Reading a globin-fold surface: which binder side chains does it favor?

The target is a globin domain-containing protein from Bacteriovoracales, and the chain shown may be one domain of a longer protein. Globins are compact, mostly helical proteins, best known for holding heme.

Target sequence: MRERKKTWDQKVMLAEESFLRARNNITFAKRFYQNLFLLNPEIQDYFKNTDFKYQEKALMNGLNILFSYLHKDEFARTQVSRLSKVHNIDGLKIHPYLYYYWIEALIITIQEFDTSWHDDLAYYLREVINYPISFFTSQYFIAHE

The site combines greasy and polar ground. Target residues Y46, F47, A58, L59, G62, I65, L66, L83, L98, W102 and F136 offer nonpolar or aromatic surface, with I89, L92 and I94 on a nearby loop. Around them lie charged and polar groups: K48, N49, Y54, K57, N61, Q79 and R82.

The binder is a 91-residue minibinder.

Starting design: MSNFEKIKQKYHQKLFDQLEEQGLEEDADEVLELFEIRMDNFGASMKEDGEDLDEEELQEFFESILKTIEKGREEGIHPKVALVRLLFFII

This is the structural model for those sequences.
């Protein structure tokens, strides 16, 4: 009960601090994809032609931008705005439920590496990460209505 | 113009040429805009982390993206979808 009275800014701070502790391990991105593919093996097929050396780096860059967006960083907000202008997603083969596996894999991986983990962090992480992602998933339903 | 920007411009043109060869020039504006957004994010994060890819490593990186799109097209996946799947799951 008391943990759920935190402000948005407090949840973002706690979630980001957990991520920053976990990403100090250089194998974080590799483990994330391992966890993602264990949770949903169908997702692995999306990456069968992927050079994971660069995919792992791209993941870490994307996560940095995600948390910068939550801090209302001007550059990150500009990038989200630019992405919103690429609004024709007709024929997109990425169903929104795949983002739930992405989020869960991220949380599991953070938990594995965060030496200061406590279970409330899972709720904070899920809430704050889902906010920008829900913008992209709503675009899928609009395009398919 | 930085080395990253020069190489990005080169691969922007290469991606357009690839889309044209595949008969997809009408979709090119959307695909290239998504490419530009993602590469700007990558370039900015690279500077903030103090990580520099040399020119050869940057070319390998961009080549890997174009190859992924090309192979996806061979499997019936539109370049827009391949690019979104590859890069969108990151953010």
């Amino acid at each position: 009960m008391r943990e759920r009275k935190k402000t948005w800014d407090q949840k973002v701070m706690l979630a980001e601090e957990s991520f920053l502790r976990a990403r100090n391990n250089i194998t974080f991105a590799k483990r994330f994809y391992q966890n993602l593919f264990l949770l949903n093996p169908e997702i692995q097929d999306y990456f069968k032609n992927t050079d994971f050396k660069y995919q792992e780096k791209a993941l870490m860059n994307g996560l940095n931008i995600l948390f910068s967006y939550l801090h209302k960083d001007e550059f990150a907000r500009t990038q989200v705005s630019r992405l919103s202008k690429v609004h024709n997603i007709d024929g997109l083969k990425i169903h929104p439920y795949l983002y739930y596996y992405w989020i869960e894999a991220l949380i599991i991986t953070i938990q594995e590496f965060d030496t200061s983990w406590h279970d409330d962090l899972a709720y904070y992480l899920r809430e704050v990460i889902n906010y920008p992602i829900s913008f992209f998933t709503s675009q899928y339903f609009i395009a398919h209505e | 113009m930085s080395n990253f920007e020069k190489i990005k411009q080169k691969y922007h043109q290469k991606l357009f040429d690839q889309l044209e060869e595949q008969g997809l020039e009408e979709d090119a504006d959307e695909v290239l805009e998504l490419f530009e957004i993602r590469m700007d994010n990558f370039g900015a994060s690279m500077k903030e982390d103090g990580e520099d890819l040399d020119e050869e490593e940057l070319q390998e990186f961009f080549e890997s993206i174009l190859k992924t799109i090309e192979k996806g097209r061979e499997e019936g996946i539109h370049p827009k979808v391949a690019l979104v799947r590859l890069l969108f799951f990151i953010i």

Its helix 2 (including E30 to S45) faces target K57, Q79 and R82. Helix 3 (including E60 to E75) runs past Y54 and N49, helix 4 (including K80 to L86) meets the I89 to I94 loop, and the tail, F88 to I91, reaches the greasy ground. The structures and the verdicts on binding below all come from computer prediction; nothing here was measured in a laboratory.

Problem: F42, on binder helix 2, lies against target K57. A mutant carries one swap, F42→M. Assess whether it is likely to gain or lose affinity for the target.

Solution: Likely to lose affinity, by prediction, so the starting design remains the current lead. The model gives no dependable placement for M42, so its contacts can't be read. One possible reason is that methionine lacks the flat aromatic ring that phenylalanine can lay along a lysine side chain.

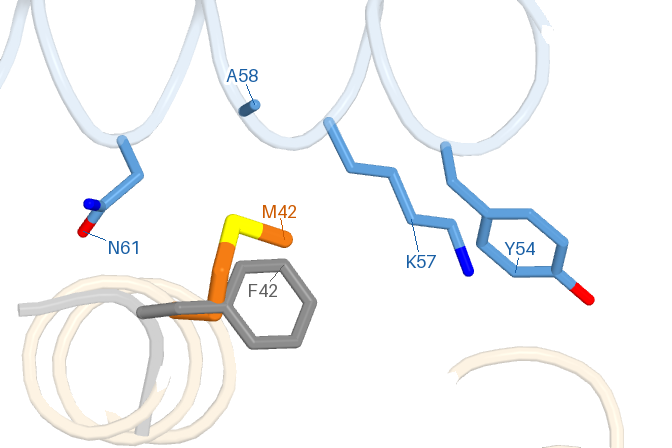
Close-up of F42→M, with the old side chain gray, the new one orange and target residues Y54, K57, A58 and N61 in blue. Each close-up shows one of several predicted models, with close polar atoms joined by dashes; the text follows the consensus of the predictions, so the two can differ.

Problem: F61, on helix 3, rests on target Y54. F89, in the tail, nestles among target Y46, F47, L98, Y99 and W102, and its backbone hydrogen-bonds to W102. A mutant combines F61→I and F89→V. Pick the right word for its predicted binding: stronger or weaker?

Solution: Weaker, the model predicts, and the current lead is unchanged. Neither new side chain is placed reliably. Both swaps remove an aromatic ring next to aromatic target residues, which may be the cost, but the pair can't be split into separate effects.

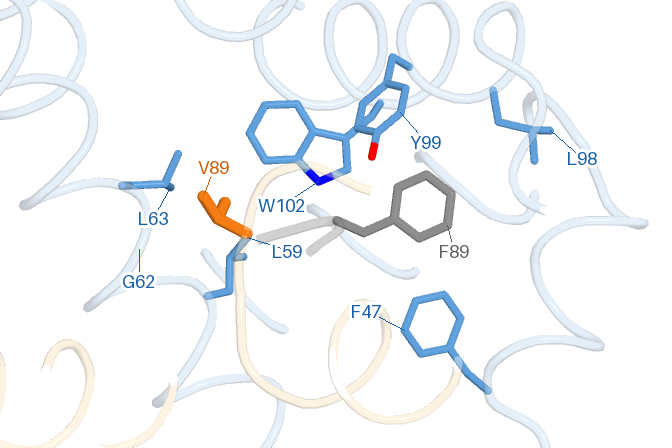
Close-up of F89→V laid onto the earlier design's pose, near target F47, L59, G62, L98 and W102.

Problem: I90, one step further along the tail, touches target A58, L59 and G62. The swap is I90→S, from a greasy side chain to a small polar one. Evaluate its effect on the affinity of the binder for the target.

Solution: Affinity increases by a large margin, according to the prediction, and I90→S is carried forward in a new current lead. S90 itself keeps only A58. Elsewhere, binder E57 forms a salt bridge with target K57, replacing the one from E51, while S64 meets Y54 and T68 meets N49; N41 no longer rests on Q79. Position 90 makes less contact than before, so any contact-based explanation must lie in these shifts elsewhere.

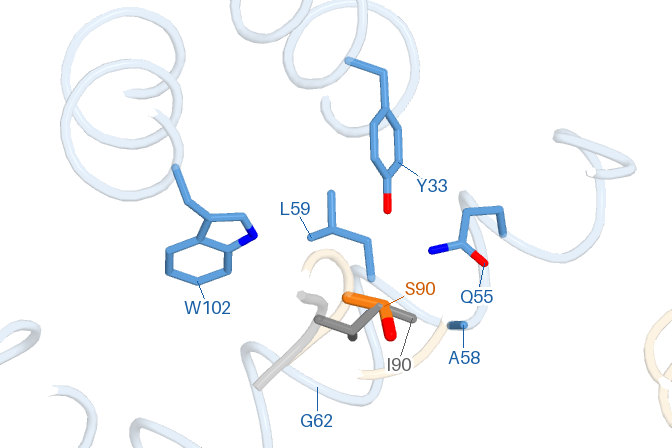
Close-up of I90→S, with target residues including A58, L59 and G62.

Problem: G72, on helix 3, only grazes target N49. Statement: G72→L would impair recognition of the target. True?

Solution: True, recognition is predicted to be impaired, and the current lead stands. L72 still only grazes N49. Binder K80 gains a hydrogen bond to the backbone of H87, and V81 gains contact with G91 and L92, but E30 loses I89, T68 loses N49 and L86 loses T50. The likely problem is that leucine adds nonpolar bulk beside a polar residue without winning a firm contact.

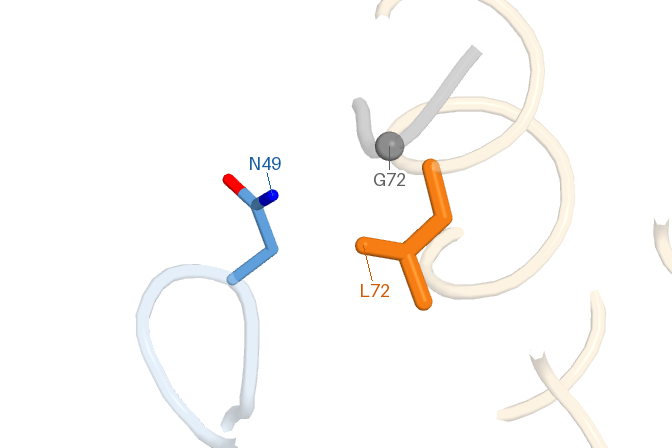
Close-up of G72→L beside target N49.

Problem: I37, on helix 2, lies over target R82 and L83. F88, at the start of the tail, sits against I94 and Y99. A mutant combines I37→E and F88→L. Assess whether it is likely to gain or lose affinity.

Solution: Likely to lose affinity, and heavily, in the model's view; the current lead stays. With neither new side chain reliably placed, the contacts can't say which swap does the harm.

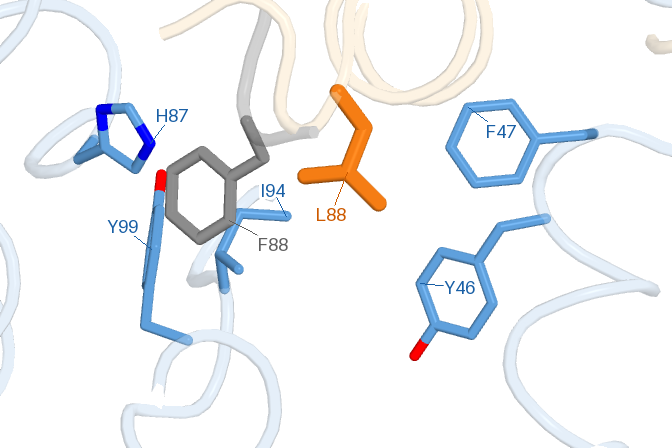
Close-up of F88→L, with target residues including I94 and Y99.

Problem: L34, on helix 2, fits against target V86 and I89. R85, on helix 4, lies along Y46 and I94. The next mutant carries L34→F and R85→E. Pick the right word for its predicted binding: stronger or weaker?

Solution: Much weaker, by prediction, and the current lead holds its place. Again there is no trustworthy placement for either residue. The first swap changes size and the second reverses a charge, and nothing here separates them.

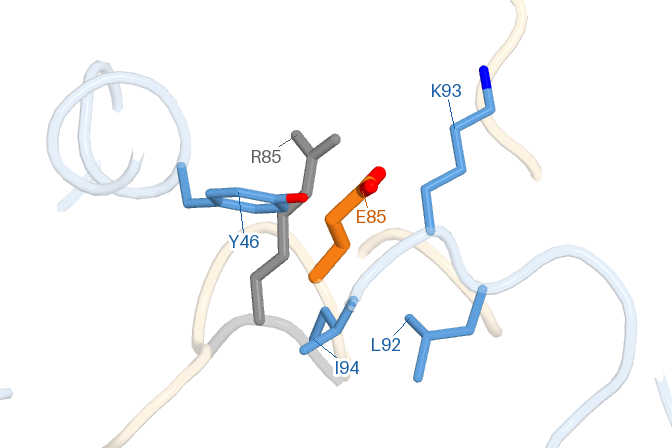
Close-up of R85→E near target Y46, L92, K93 and I94.

Problem: E60, on helix 3, hydrogen-bonds to target Y54 and rests on it. In the current lead, tail residue F89 contacts I43, Y46, F47, L98 and W102, with backbone hydrogen bonds to Y33 and W102. Evaluate the effect of E60→M together with F89→N on the affinity of the binder for the target.

Solution: Affinity decreases, the prediction says, so the current lead is kept. M60 still touches Y54 but loses the hydrogen bond. N89 contacts only L59 and W102, and both backbone hydrogen bonds disappear. V81 gains L92 and I91 gains Y99, while N41 loses its hydrogen bond to Q79 and S90 loses A58. A polar asparagine is probably a poor substitute for phenylalanine in such nonpolar company, though E60→M may contribute.

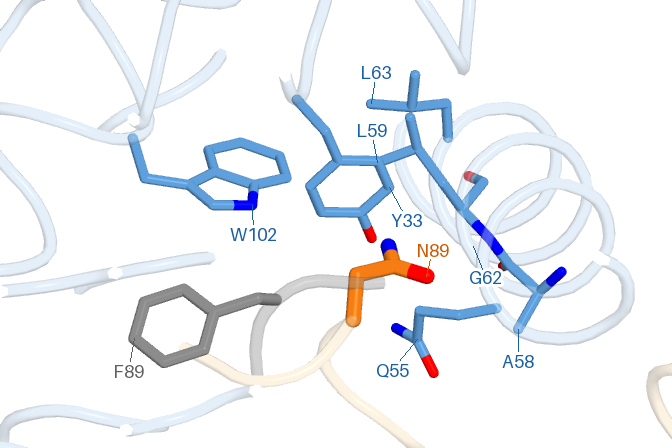
Close-up of F89→N, with target residues including Y33, L59 and W102.

Problem: L34 again meets target V86 and I89, and D40, also on helix 2, forms a salt bridge with R82. Statement: L34→T plus D40→Q would impair recognition of the target. True?

Solution: True, and the predicted impairment is large. The current lead remains. The mutant's side chains are not placed with confidence, but glutamine is neutral and so can't keep a salt bridge with R82. That may explain part of the loss; the share due to L34→T is unknown.

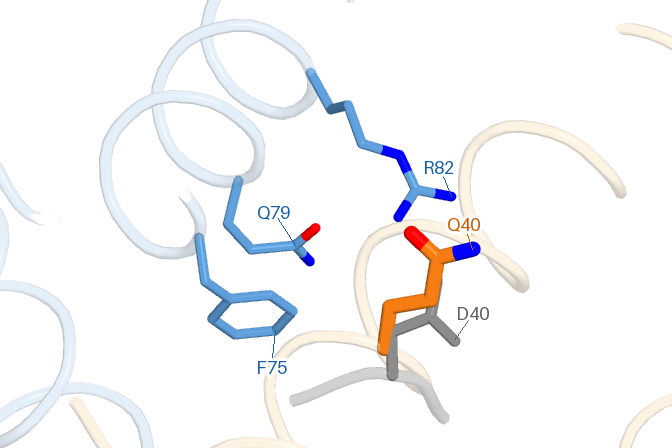
Close-up of D40→Q laid onto the earlier design's pose, near target F75, Q79 and R82.

Problem: E36, on helix 2, makes only slight contact with target R82. The swap is E36→F. Assess whether the mutant is likely to gain or lose affinity.

Solution: Likely neither; predicted affinity about holds, and the current lead keeps E36. F36 makes the same slight contact with R82, and the backbone of I37 gains a hydrogen bond to Q79. A position with so little contact plausibly has little influence.

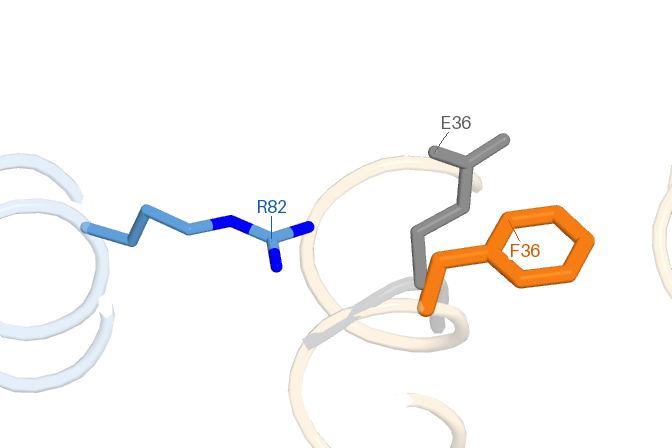
Close-up of E36→F near target R82.

Problem: F42 lies against target K57, and F88 against I94 and Y99. A mutant makes both acidic: F42→E and F88→D. Pick the right word for its predicted binding: stronger or weaker?

Solution: Much weaker, the model expects, with the current lead unchanged. No reliable contacts can be read for either residue. Glutamate could in principle attract K57, so a charged aspartate beside nonpolar I94 is the more natural suspect, but the pairing leaves that unproven.

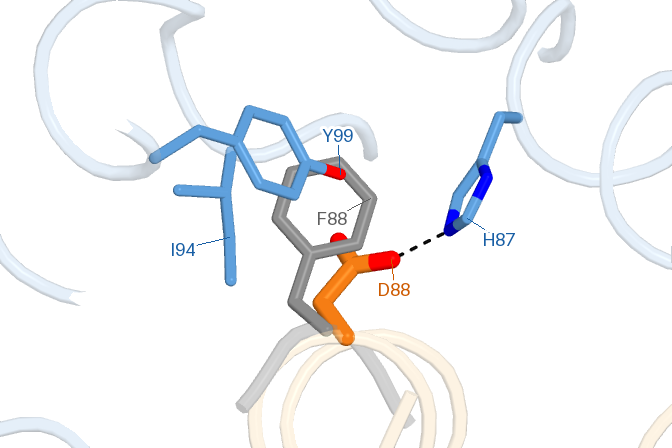
Close-up of F88→D near target H87, I94 and Y99.

Problem: E33, on helix 2, forms a salt bridge with target R82. Evaluate the effect of E33→R on the affinity of the binder for the target.

Solution: Affinity decreases, by prediction, and the current lead stays. R33 now only brushes R82, and N41 loses its hydrogen bond to Q79. The likely reason is charge: an attractive pair has become two positive groups that repel.

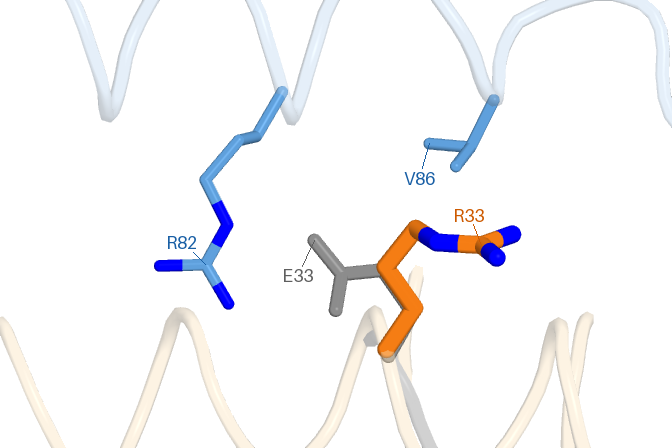
Close-up of E33→R near target R82 and V86.

Problem: L34 touches target V86 and I89, while F88 touches I94 and Y99. Statement: L34→I with F88→L would impair recognition of the target. True?

Solution: True, with a large predicted impairment; the current lead is retained. I34 keeps I89 but loses V86. L88 reaches Y46, F47 and I94 and gains a backbone hydrogen bond to Q55, but leaves Y99. I37 gains V86, N41 trades I65 for L83, and F42 gains A58, while E33 loses its salt bridge with R82 and R38 its hydrogen bond to Q55. Those two polar losses may matter, but the contact changes are too mixed to settle it.

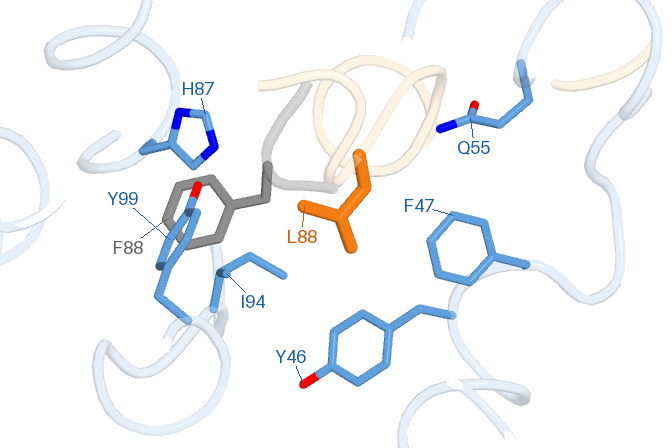
Close-up of F88→L, with target residues including Y46, F47, Q55, I94 and Y99.

Problem: K80, on helix 4, rests on target I89. F89 sits among I43, Y46, F47, L98 and W102, with backbone hydrogen bonds to Y33 and W102. A mutant combines K80→S and F89→R. Assess whether it is likely to gain or lose affinity.

Solution: Likely to lose a great deal of affinity, according to the model, so the current lead is untouched. Neither new residue has a dependable position. A charged arginine is probably unwelcome where a ring sat among nonpolar groups, though K80→S could also play a part.

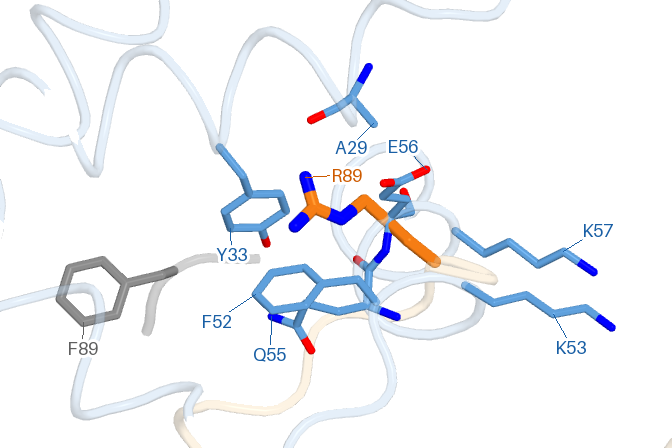
Close-up of F89→R laid onto the earlier design's pose, with target residues including Y33, F52, K53, Q55 and E56.

Problem: R85 lies along target Y46 and I94, and F88 covers I94 and Y99. The mutant carries R85→E and F88→M. Pick the right word for its predicted binding: stronger or weaker?

Solution: Weaker, in the prediction, and the current lead remains. E85 keeps Y46 but drops I94; M88 keeps both of its partners; I91 gains F136. These small changes don't clearly explain the loss.

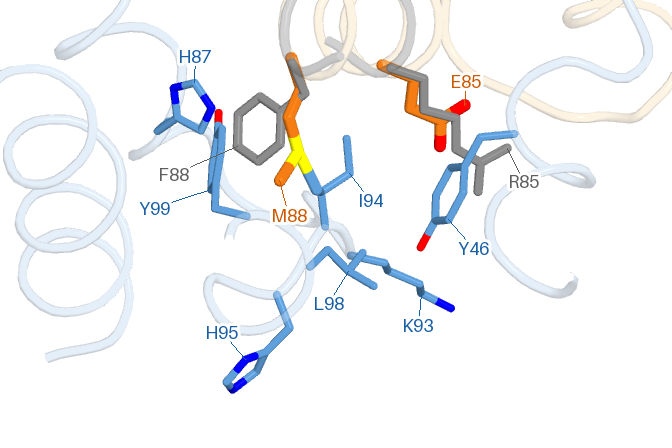
Close-up of F88→M and R85→E, with target residues including Y46, I94 and Y99.

Problem: E63, on helix 3, has no lasting contact with the target. K71, on the same helix, rests on target N49. Evaluate the effect of E63→K together with K71→R on the affinity of the binder for the target.

Solution: Affinity increases, by prediction, and both swaps enter the new current lead. K63 still has no steady partner, and R71 keeps N49. Elsewhere, the backbone of I37 gains a hydrogen bond to Q79 and D40 meets F75, while E60 loses its hydrogen bond to Y54. The contacts at the swapped positions don't explain the gain, and the two swaps can't be credited separately.

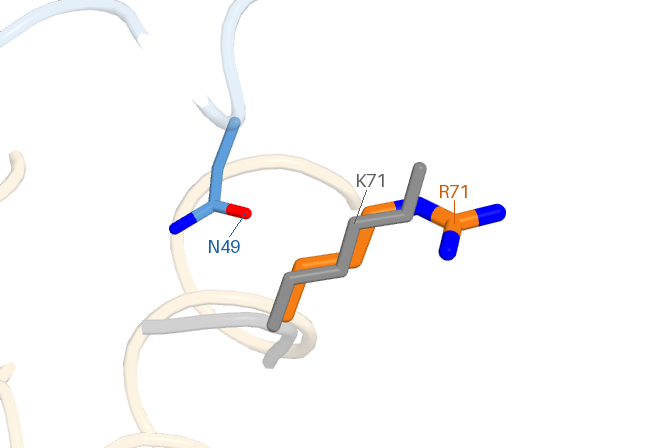
Close-up of K71→R beside target N49.

Problem: F61, on helix 3, lies against target Y54 and A58, and I91, the last residue of the tail, touches G62. Statement: F61→H with I91→L would impair recognition of the target. True?

Solution: Not true; recognition is predicted to improve, and both swaps are carried into the new current lead. H61 keeps Y54 but leaves A58. L91 keeps G62 and adds L66, L83 and F136. R38 gains A58, and D40 loses F75. The wider nonpolar contact at 91 is a likely contributor, though this mutant alone can't isolate it.

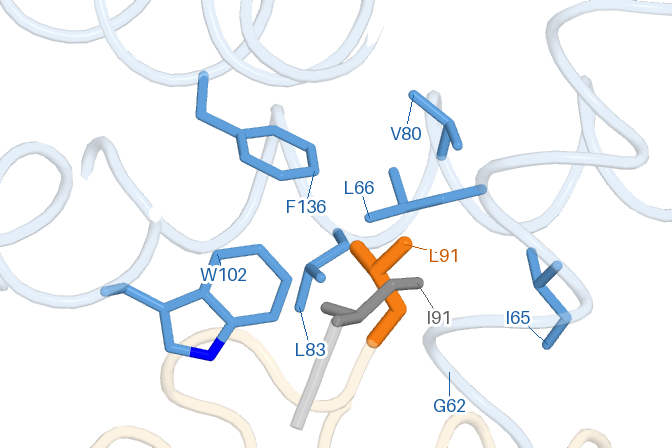
Close-up of I91→L, with target residues including G62, L66, L83 and F136.

Problem: R38, on helix 2, rests on target A58, and F88 now lies against I94 and L98. A mutant combines R38→L and F88→Y. Assess whether it is likely to gain or lose affinity.

Solution: Likely to lose affinity, by a large predicted margin, so the current lead stays. L38 has no steady partner, and Y88 keeps I94 but exchanges L98 for Y99. D40 gains F75, and F42 gains A58 and N61; T68 loses N49, L86 loses T50 and L91 loses L66. The lost contacts may outweigh the gained ones, but they don't show which swap is responsible.

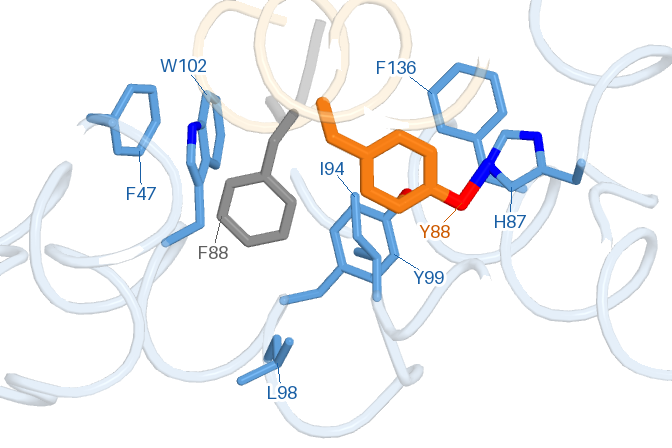
Close-up of F88→Y, with target residues including I94, L98 and Y99.

Problem: D40 forms a salt bridge with target R82, and L91 spans G62, L66, L83 and F136. A mutant combines D40→E and L91→S. Pick the right word for its predicted binding: stronger or weaker?

Solution: Much weaker, the model predicts, and the current lead is kept. E40 retains the salt bridge, whereas S91 has only a faint contact with G62. That points toward the lost nonpolar contact at 91, although the swaps were made together.

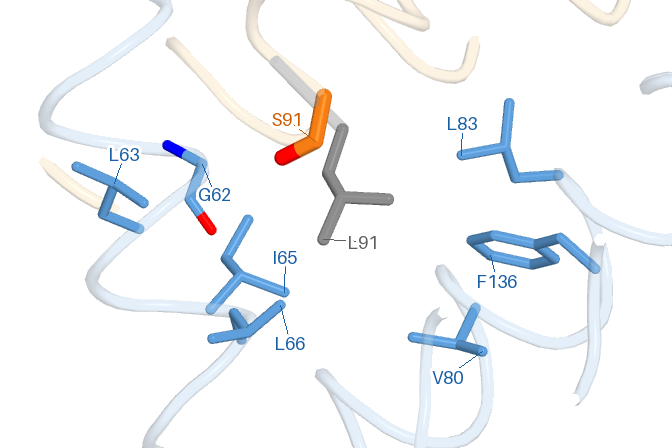
Close-up of L91→S, with target residues including G62, L66, L83 and F136.

Problem: L91 again spans target G62, L66, L83 and F136. This time the swap stands alone: L91→N. Evaluate its effect on the affinity of the binder for the target.

Solution: Affinity decreases sharply, by prediction, so L91 stays. N91 makes only light contact with G62, L66 and L83, and F136 is lost. Asparagine is polar and probably suits this nonpolar patch poorly; here no second swap shares the blame.

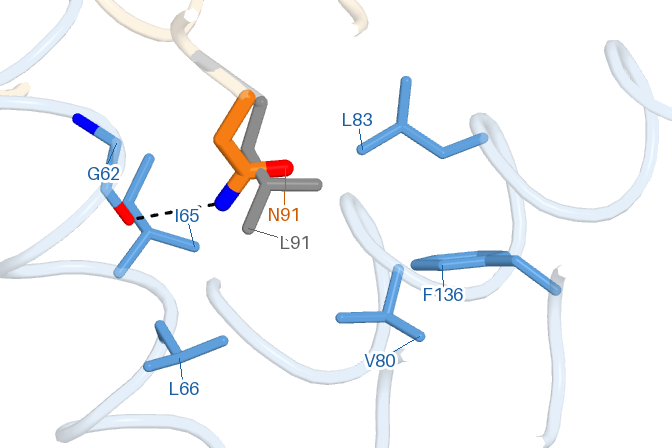
Close-up of L91→N, with target residues including G62, L66, L83 and F136.

The overall best is therefore the starting design with five swaps: I90→S, E63→K, K71→R, F61→H and I91→L. Its affinity is predicted to be far better than the start's.

Final design: MSNFEKIKQKYHQKLFDQLEEQGLEEDADEVLELFEIRMDNFGASMKEDGEDLDEEELQEHFKSILKTIERGREEGIHPKVALVRLLFFSL

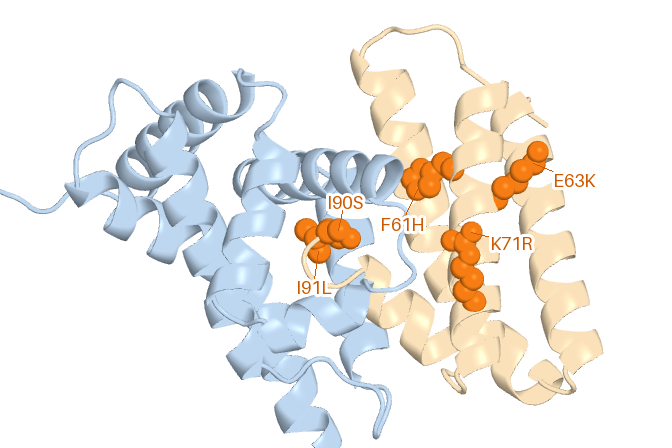
The whole final complex, with the target pale blue, the binder pale orange and the side chains that differ from the start as orange spheres.

What does this target want from a binder? The predictions favor a tail that is greasy where it meets greasy ground. Position 91 wants leucine, facing target G62, L66, L83 and F136; asparagine alone costs a great deal there. Position 89 appears to want phenylalanine near L98 and W102, since mutants with valine, asparagine or arginine all fare worse, though always with a second swap. Phenylalanine at 88 has the same support and the same doubt. Position 90 is the exception, where small, polar serine is strongly favored over isoleucine.

On helix 2, acidic residues suit target R82. E33 is backed by a single swap, while D40 rests on paired ones. F42 is favored against K57, and leucine at 34 looks best near V86, again from paired swaps only. On helix 3, glycine at 72 is preferred to leucine. Histidine at 61 and arginine at 71 belong to improved designs, but their own shares are unknown.

The things to avoid are polar or charged side chains facing the nonpolar patch, positive charge at 33 opposite R82, and added bulk at 72. Position 36 seems to matter little.